# Side-chain replacements in a minibinder against a bacterial SnoaL-like protein

The binder covered a surface of strands, loops and neighbouring helix residues on its target, a bacterial SnoaL-like domain-containing protein. The starting design was a helical minibinder of 74 residues.

Target sequence: METTQIEAKAKEFIDALHALEQGRADDANQLAALFAQNATLRNAALDNKEAEIKGADQILRFWIEYKETLGEVFSRFHHVIASDKAAGLFWTTTGVNPAGEAVNYHGSTLLQFGSEGKIEFFRGYYDTRELVVKSDS

Starting binder sequence: MKFKFTAEELREMLEKMSPEALKEFLSELLDAGKDAYAEFRKRLYEVSPEVRKEVRQALQEVAAERIEKAKKKQ

Predicted complex (target, then binder):
């Protein structure tokens, strides 16, 4: 795919993520629909035993858990860098989780696209210790 | 703080608040504890997407301010 097509696909992901963040857990369905049926997802929050999620059902559940865990957050994307196969996204996520705790963290995401324009691989990079600001330490 | 407002009453109240008043209200709500915030959040999903977006923006500002204050206390 051309770089401009990859940029457009990355924007579709950003828009669907924003719809989830501004919406409800059910809005995870349209975000998950951007992923290929056999896509894989890795995230820094996964334990070292199960670093990889695979398949449409597990990816949908991941995005539902994203909304249920983070609550009222919004992700600002500072840079989007694209090649003919992949996009790098750089972001900061800020808001308040369902427990009323402040959330503010930053990171990056790798998206790799298949020939049909679906996401085949997703990996989020961030320090899990920064996900919720602690009052002590 | 106790919430007995309908979604419509909440929307009307929030629309009359300045941005500064909304942030103060939300800050007090968060200080009231997780149960108070949870009740407010249920009502938040009963209002229009436009009102919900304004409240989220104010929550993001309150969160950022609390994080900055926590860093300075270290």
């Amino acid at each position: 795919m051309e770089t401009t097509q990859i940029e457009a696909k990355a924007k579709e992901f950003i828009d669907a993520l924003h719809a989830l963040e501004q919406g409800r857990a059910d809005d995870a369905n349209q975000l998950a629909a951007l992923f290929a049926q056999n896509a894989t997802l890795r995230n820094a929050a996964l334990d070292n035993k199960e670093a990889e999620i695979k398949g449409a059902d597990q990816i949908l559940r991941f995005w539902i858990e994203y909304k249920e865990t983070l609550g009222e957050v919004f992700s600002r994307f500072h840079h989007v860098i694209a090649s003919d196969k992949a996009a790098g996204l750089f972001w900061t996520t800020t808001g308040v989780n369902p427990a009323g705790e402040a959330v503010n963290y930053h990171g990056s995401t790798l998206l790799q696209f298949g020939s049909e324009g679906k996401i085949e691989f997703f990996r989020g990079y961030y320090d899990t210790r920064e996900l919720v600001v602690k009052s002590d330490s | 703080m106790k919430f007995k407002f309908t979604a419509e009453e909440l929307r009307e109240m929030l629309e009359k608040m300045s941005p500064e008043a909304l942030k103060e209200f939300l800050s007090e709500l968060l200080d009231a504890g997780k149960d108070a915030y949870a009740e407010f959040r249920k009502r938040l999903y009963e209002v229009s997407p436009e009102v919900r977006k304004e409240v989220r923006q104010a929550l993001q500002e309150v969160a950022a301010e609390r994080i900055e204050k926590a860093k300075k206390k270290q």

All structures and outcomes were computed, and none was confirmed by experiment. Each variant was made from, and compared with, the best design so far, called the reference. Residues belong to the binder unless labelled as the target's.

## 1. Y37→Q, Q60→N and I67→F

Y37 lay against target V96, P98 and G100, and I67 against target A102 and N104, while Q60 grazed the target strands. Together, the replacements were predicted to impair binding severely. No reliable complex emerged, and loss of the tyrosine ring was only one possible cause.

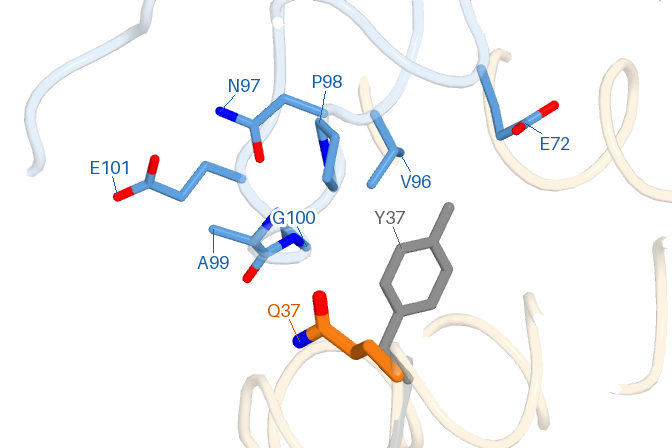
Y37→Q overlaid on the earlier pose, with the old side chain gray, the new one orange and target residues, including V96, P98 and G100, blue. These views use one predicted model apiece and draw its polar contacts as dashes; the text counts only contacts that most of the models share.

## 2. L30→A and A64→G

L30 touched target V96 and G100, and A64 skimmed target T94. The modelled variant performed far worse than the reference. Its placement was uncertain; alanine may have removed nonpolar contact, or glycine destabilized its helix.

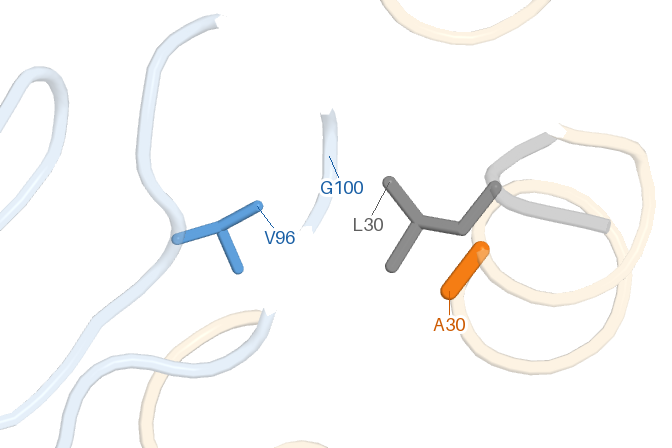
L30→A beside target V96 and G100.

## 3. Y45→R and Q74→Y

Y45 hydrogen-bonded with target R24, K67 and E72, whereas Q74 had no lasting contact. With both replaced, the binder was predicted to bind much more loosely. No dependable pose was found, though arginine might have been repelled by target R24 and K67.

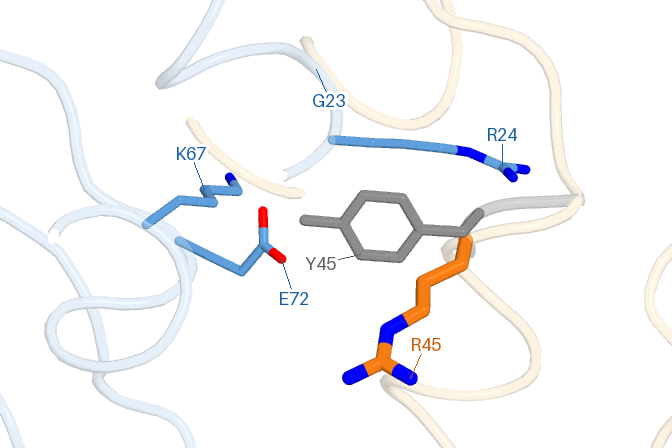
Y45→R near target R24, K67 and E72.

## 4. Y37→K and R56→K

Y37 covered the target loop around P98. R56 formed a salt bridge with target E72 and hydrogen-bonded to the backbone of target E21 and Q22. The lysine pair gave a far looser predicted binder. It could not be placed reliably, perhaps because lysine reproduces neither a flat ring nor arginine's spread of hydrogen-bond donors.

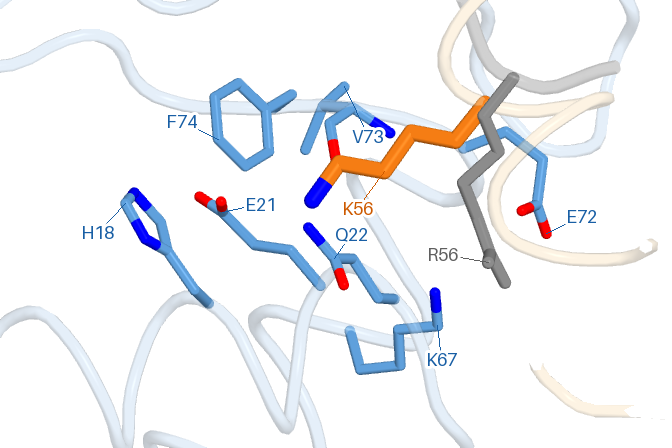
R56→K overlaid on the earlier pose near target E21, Q22 and E72.

## 5. K34→T and Y37→F

K34 brushed target A99, beside the patch under Y37. Computed binding fell sharply against the reference. Phenylalanine kept the ring, but without a trustworthy complex, neither the missing hydroxyl nor the threonine could be singled out.

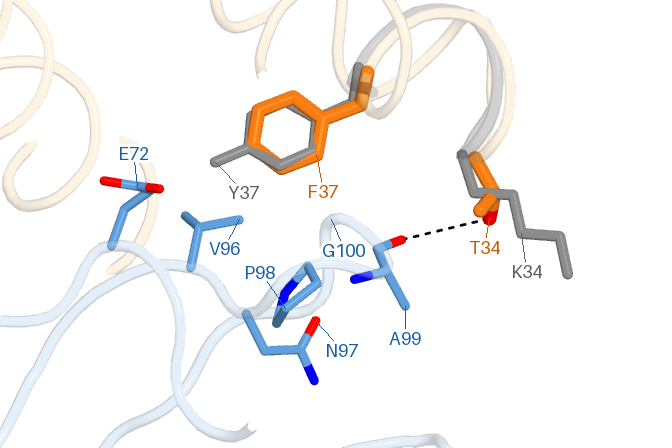
Y37→F and K34→T near target V96, P98 and A99.

## 6. Y37→K and A63→L

Y37 rested on target V96, P98 and G100, and A63 on target G95 and A102. The replacements left the predicted hold far looser. No convincing pose resulted; besides the loss of the ring, leucine may have crowded a close approach to the target strands.

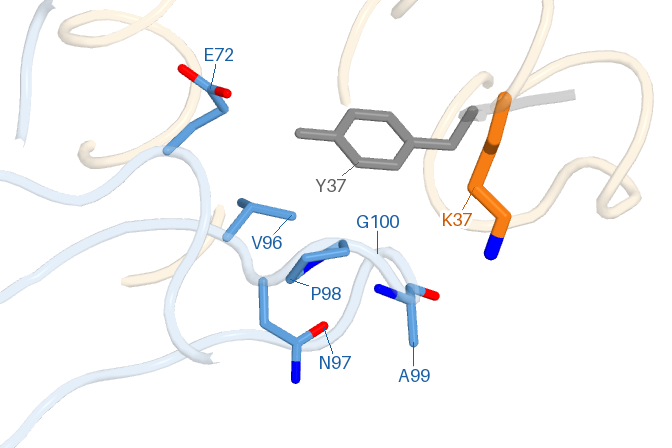
Y37→K overlaid on the earlier pose near target V96, P98 and G100.

## 7. K53→E, R56→H and Q60→I

K53 only grazed target Q22, as Q60 did the strands around target F74, while R56 paired with target E72. The combination was predicted to improve binding, and it became the reference.

E53 hydrogen-bonded to target Q22. H56 gave up the salt bridge but hydrogen-bonded to target E72 and the backbone of target V73, and I60 settled against target V73 and F74. Added nonpolar contact and less positive charge near target K67 plausibly helped, although no replacement was tested alone.

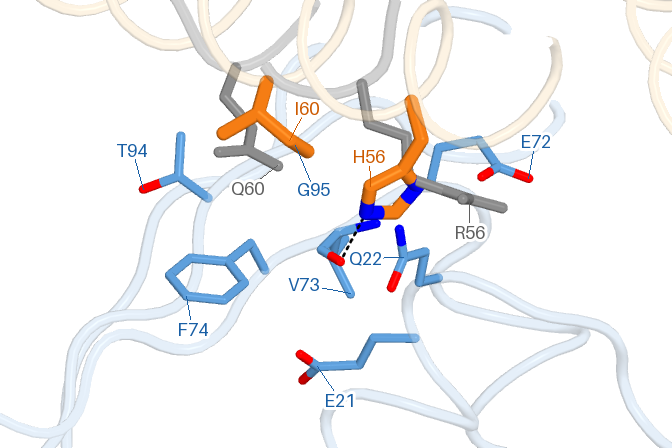
R56→H and Q60→I beside target Q22, E72, V73 and F74.

## 8. Y37→R and R41→K

Y37 lay over target V96, P98 and G100, and R41 formed a salt bridge with target E72. This form performed far worse than the new reference in the prediction. R37 hydrogen-bonded to the backbone of target A99 but left target V96 and P98, and K41 made no steady contact. The new bond apparently could not repay the lost packing and charge pairing.

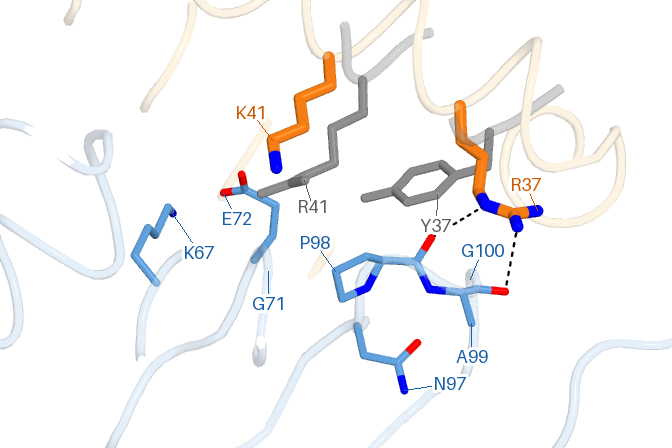
Y37→R and R41→K near target E72, P98 and A99.

## 9. R41→Y and R52→N

R41 paired with target E72 close to target K67, and R52 sat near target R24. Once both arginines were replaced, expected binding was much weaker. The pose was unresolved, but losing the salt bridge may have outweighed any relief of like-charge repulsion.

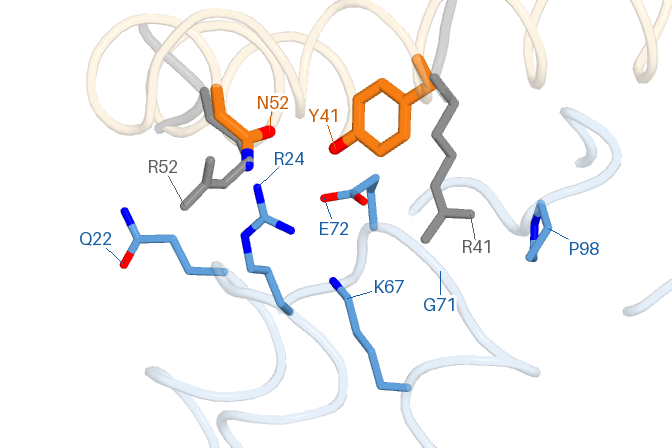
R41→Y and R52→N overlaid on the earlier pose near target R24, K67 and E72.

## 10. L30→F and R41→H

L30 contacted target V96 and G100, and R41 complemented target E72. The resulting binder was predicted to be far looser than the reference. No firm placement emerged; phenylalanine may have been too bulky, or the shorter, mostly neutral histidine a poor partner for glutamate.

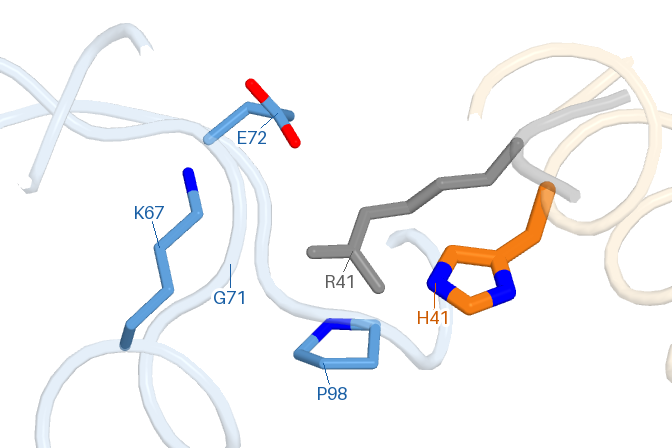
R41→H overlaid on the earlier pose near target K67 and E72.

## 11. R41→K and Y45→F

R41 and Y45 both engaged target E72, by salt bridge and hydrogen bond respectively. Predicted binding was down against the reference. Here K41 kept the salt bridge, and K73 gained one with target D136. F45 still touched target R24 but lost the hydrogen bonds to target R24 and E72, suggesting that those polar contacts mattered.

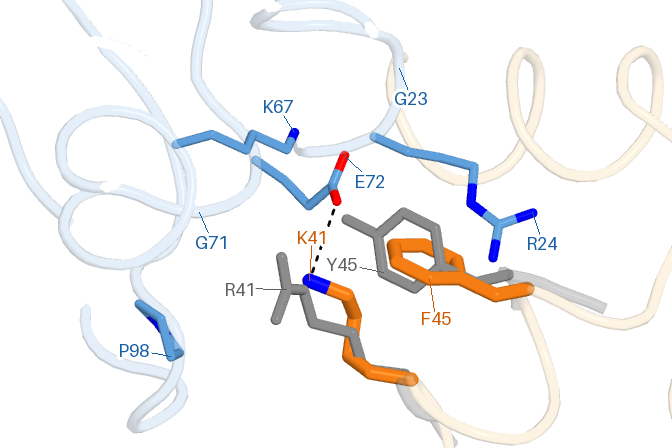
Y45→F and R41→K beside target R24, K67 and E72.

## 12. Y37→F and I67→T

Y37 covered target V96, P98 and G100, and I67 met target A102 and N104. The pair left the modelled hold looser. F37 preserved the ring's contacts, but T67 kept only target N104, and E53 and H56 lost some contact with the target. Either the missing hydroxyl or the more polar residue at 67 could have been responsible.

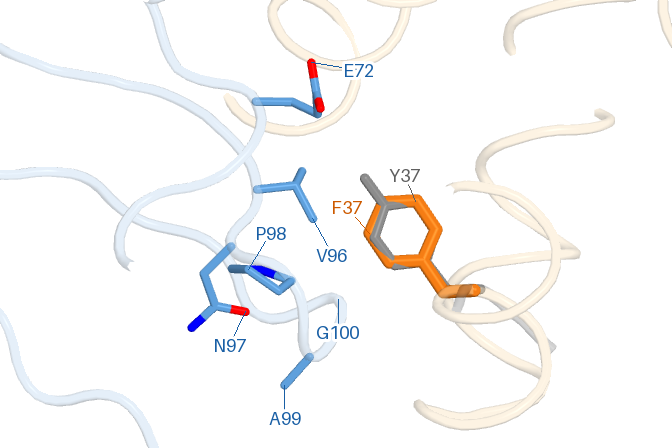
Y37→F beside target V96, P98 and G100.

## 13. E53→P and H56→R

E53 hydrogen-bonded to target Q22, and H56 to target E72 and V73. These replacements were expected to weaken binding greatly. No credible complex was obtained. Because the starting design had accommodated R56, helix disruption by proline was the likelier cause.

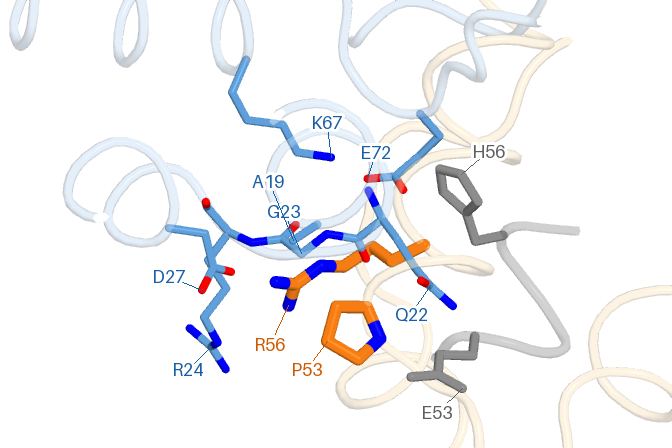
H56→R and E53→P overlaid on the earlier pose near target Q22, R24 and E72.

## 14. K34→R, R52→L and I60→V

K34 touched target A99, R52 lay near target R24, and I60 rested on target V73 and F74. The variant fared far worse than the reference in the calculation. Valine may have fallen short of the strand, but the pose was too uncertain to tell.

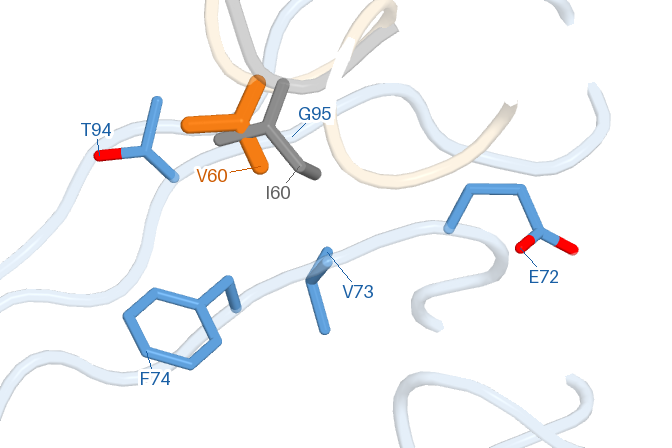
I60→V overlaid on the earlier pose near target V73, F74 and T94.

## 15. Y37→V and E53→D

Y37 spanned target V96, P98 and G100, and E53 reached target Q22. With both shortened, the binder was expected to bind much more loosely. It found no reliable position, possibly because valine covers less surface and both new residues suit helices poorly.

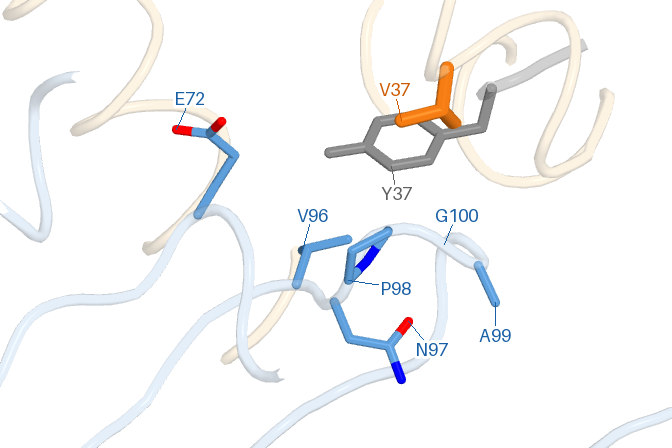
Y37→V near target V96, P98 and G100.

## 16. E24→K and I67→V

E24 had no persistent contact, while I67 touched target A102 and N104. The result was a tighter predicted binder, and both replacements were carried forward. V67 contacted target N104 and V133, and K24 stayed clear of the interface. A better nonpolar fit was plausible, but an indirect effect of the charge reversal could not be excluded.

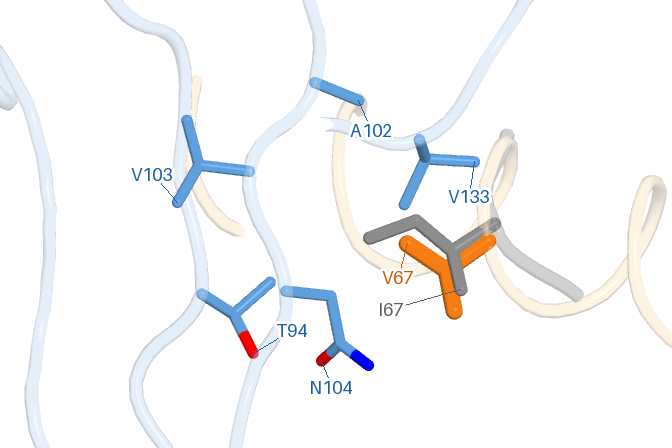
I67→V among target A102, N104 and V133.

## 17. M1→Q and L14→Q

Neither M1 nor L14 touched the target steadily. Replacing them left the computed hold tighter, and the variant became the reference.

The glutamines also made no steady contact. Elsewhere, Y37 gained a hydrogen bond to the backbone of target V96, L44 met target E72, and E53 packed against target Q22. Meanwhile L30 left target G100, and hydrogen bonds from Y45 to target K67 and from H56 to target E72 disappeared. The helices may have shifted subtly, but direct contacts did not explain the gain.

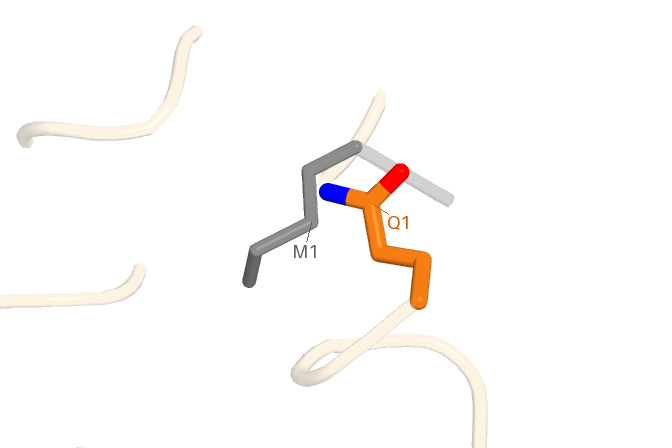
M1→Q, with the old binder overlaid on the new pose and no target residue close enough to draw.

## What the predictions favored

Variant 17 was the best design, with far better predicted binding than the start and a confidently modelled interface. It carried M1→Q, L14→Q, E24→K, K53→E, R56→H, Q60→I and I67→V.

Final binder sequence: QKFKFTAEELREMQEKMSPEALKKFLSELLDAGKDAYAEFRKRLYEVSPEVREEVHQALIEVAAERVEKAKKKQ

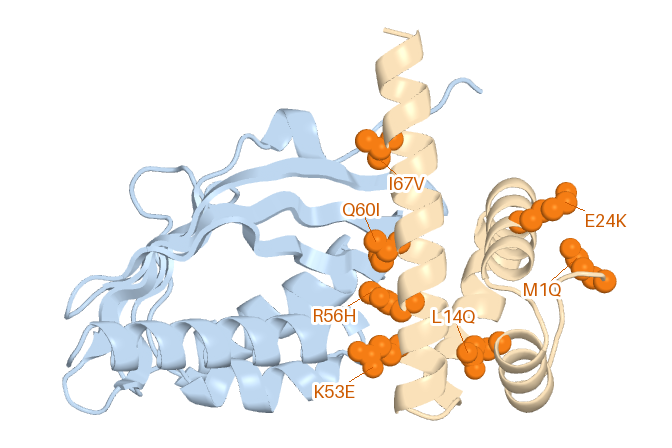
The final complex, with the target pale blue, the binder pale orange and side chains that differ from the start as orange spheres.

Because replacements always came in groups, preferences at single positions remained inferences. On the polar side of the site, the predictions favored arginine at 41 and tyrosine at 45 as partners for target E72, with glutamate at 53 and histidine at 56 beside target Q22. On the nonpolar side, they favored Y37 over target V96, P98 and G100, supported by L30 and the unvaried L59. Along the strands, they favored isoleucine at 60 against target V73 and F74, a small residue at 63, and valine at 67 reaching target V133.

The changes to avoid were those found in variants with weaker predicted binding: replacing Y37, R41 or Y45, even conservatively, resizing L30, shortening I60, enlarging A63, making position 67 polar or aromatic, and putting glycine or proline into the helix that crossed the target strands.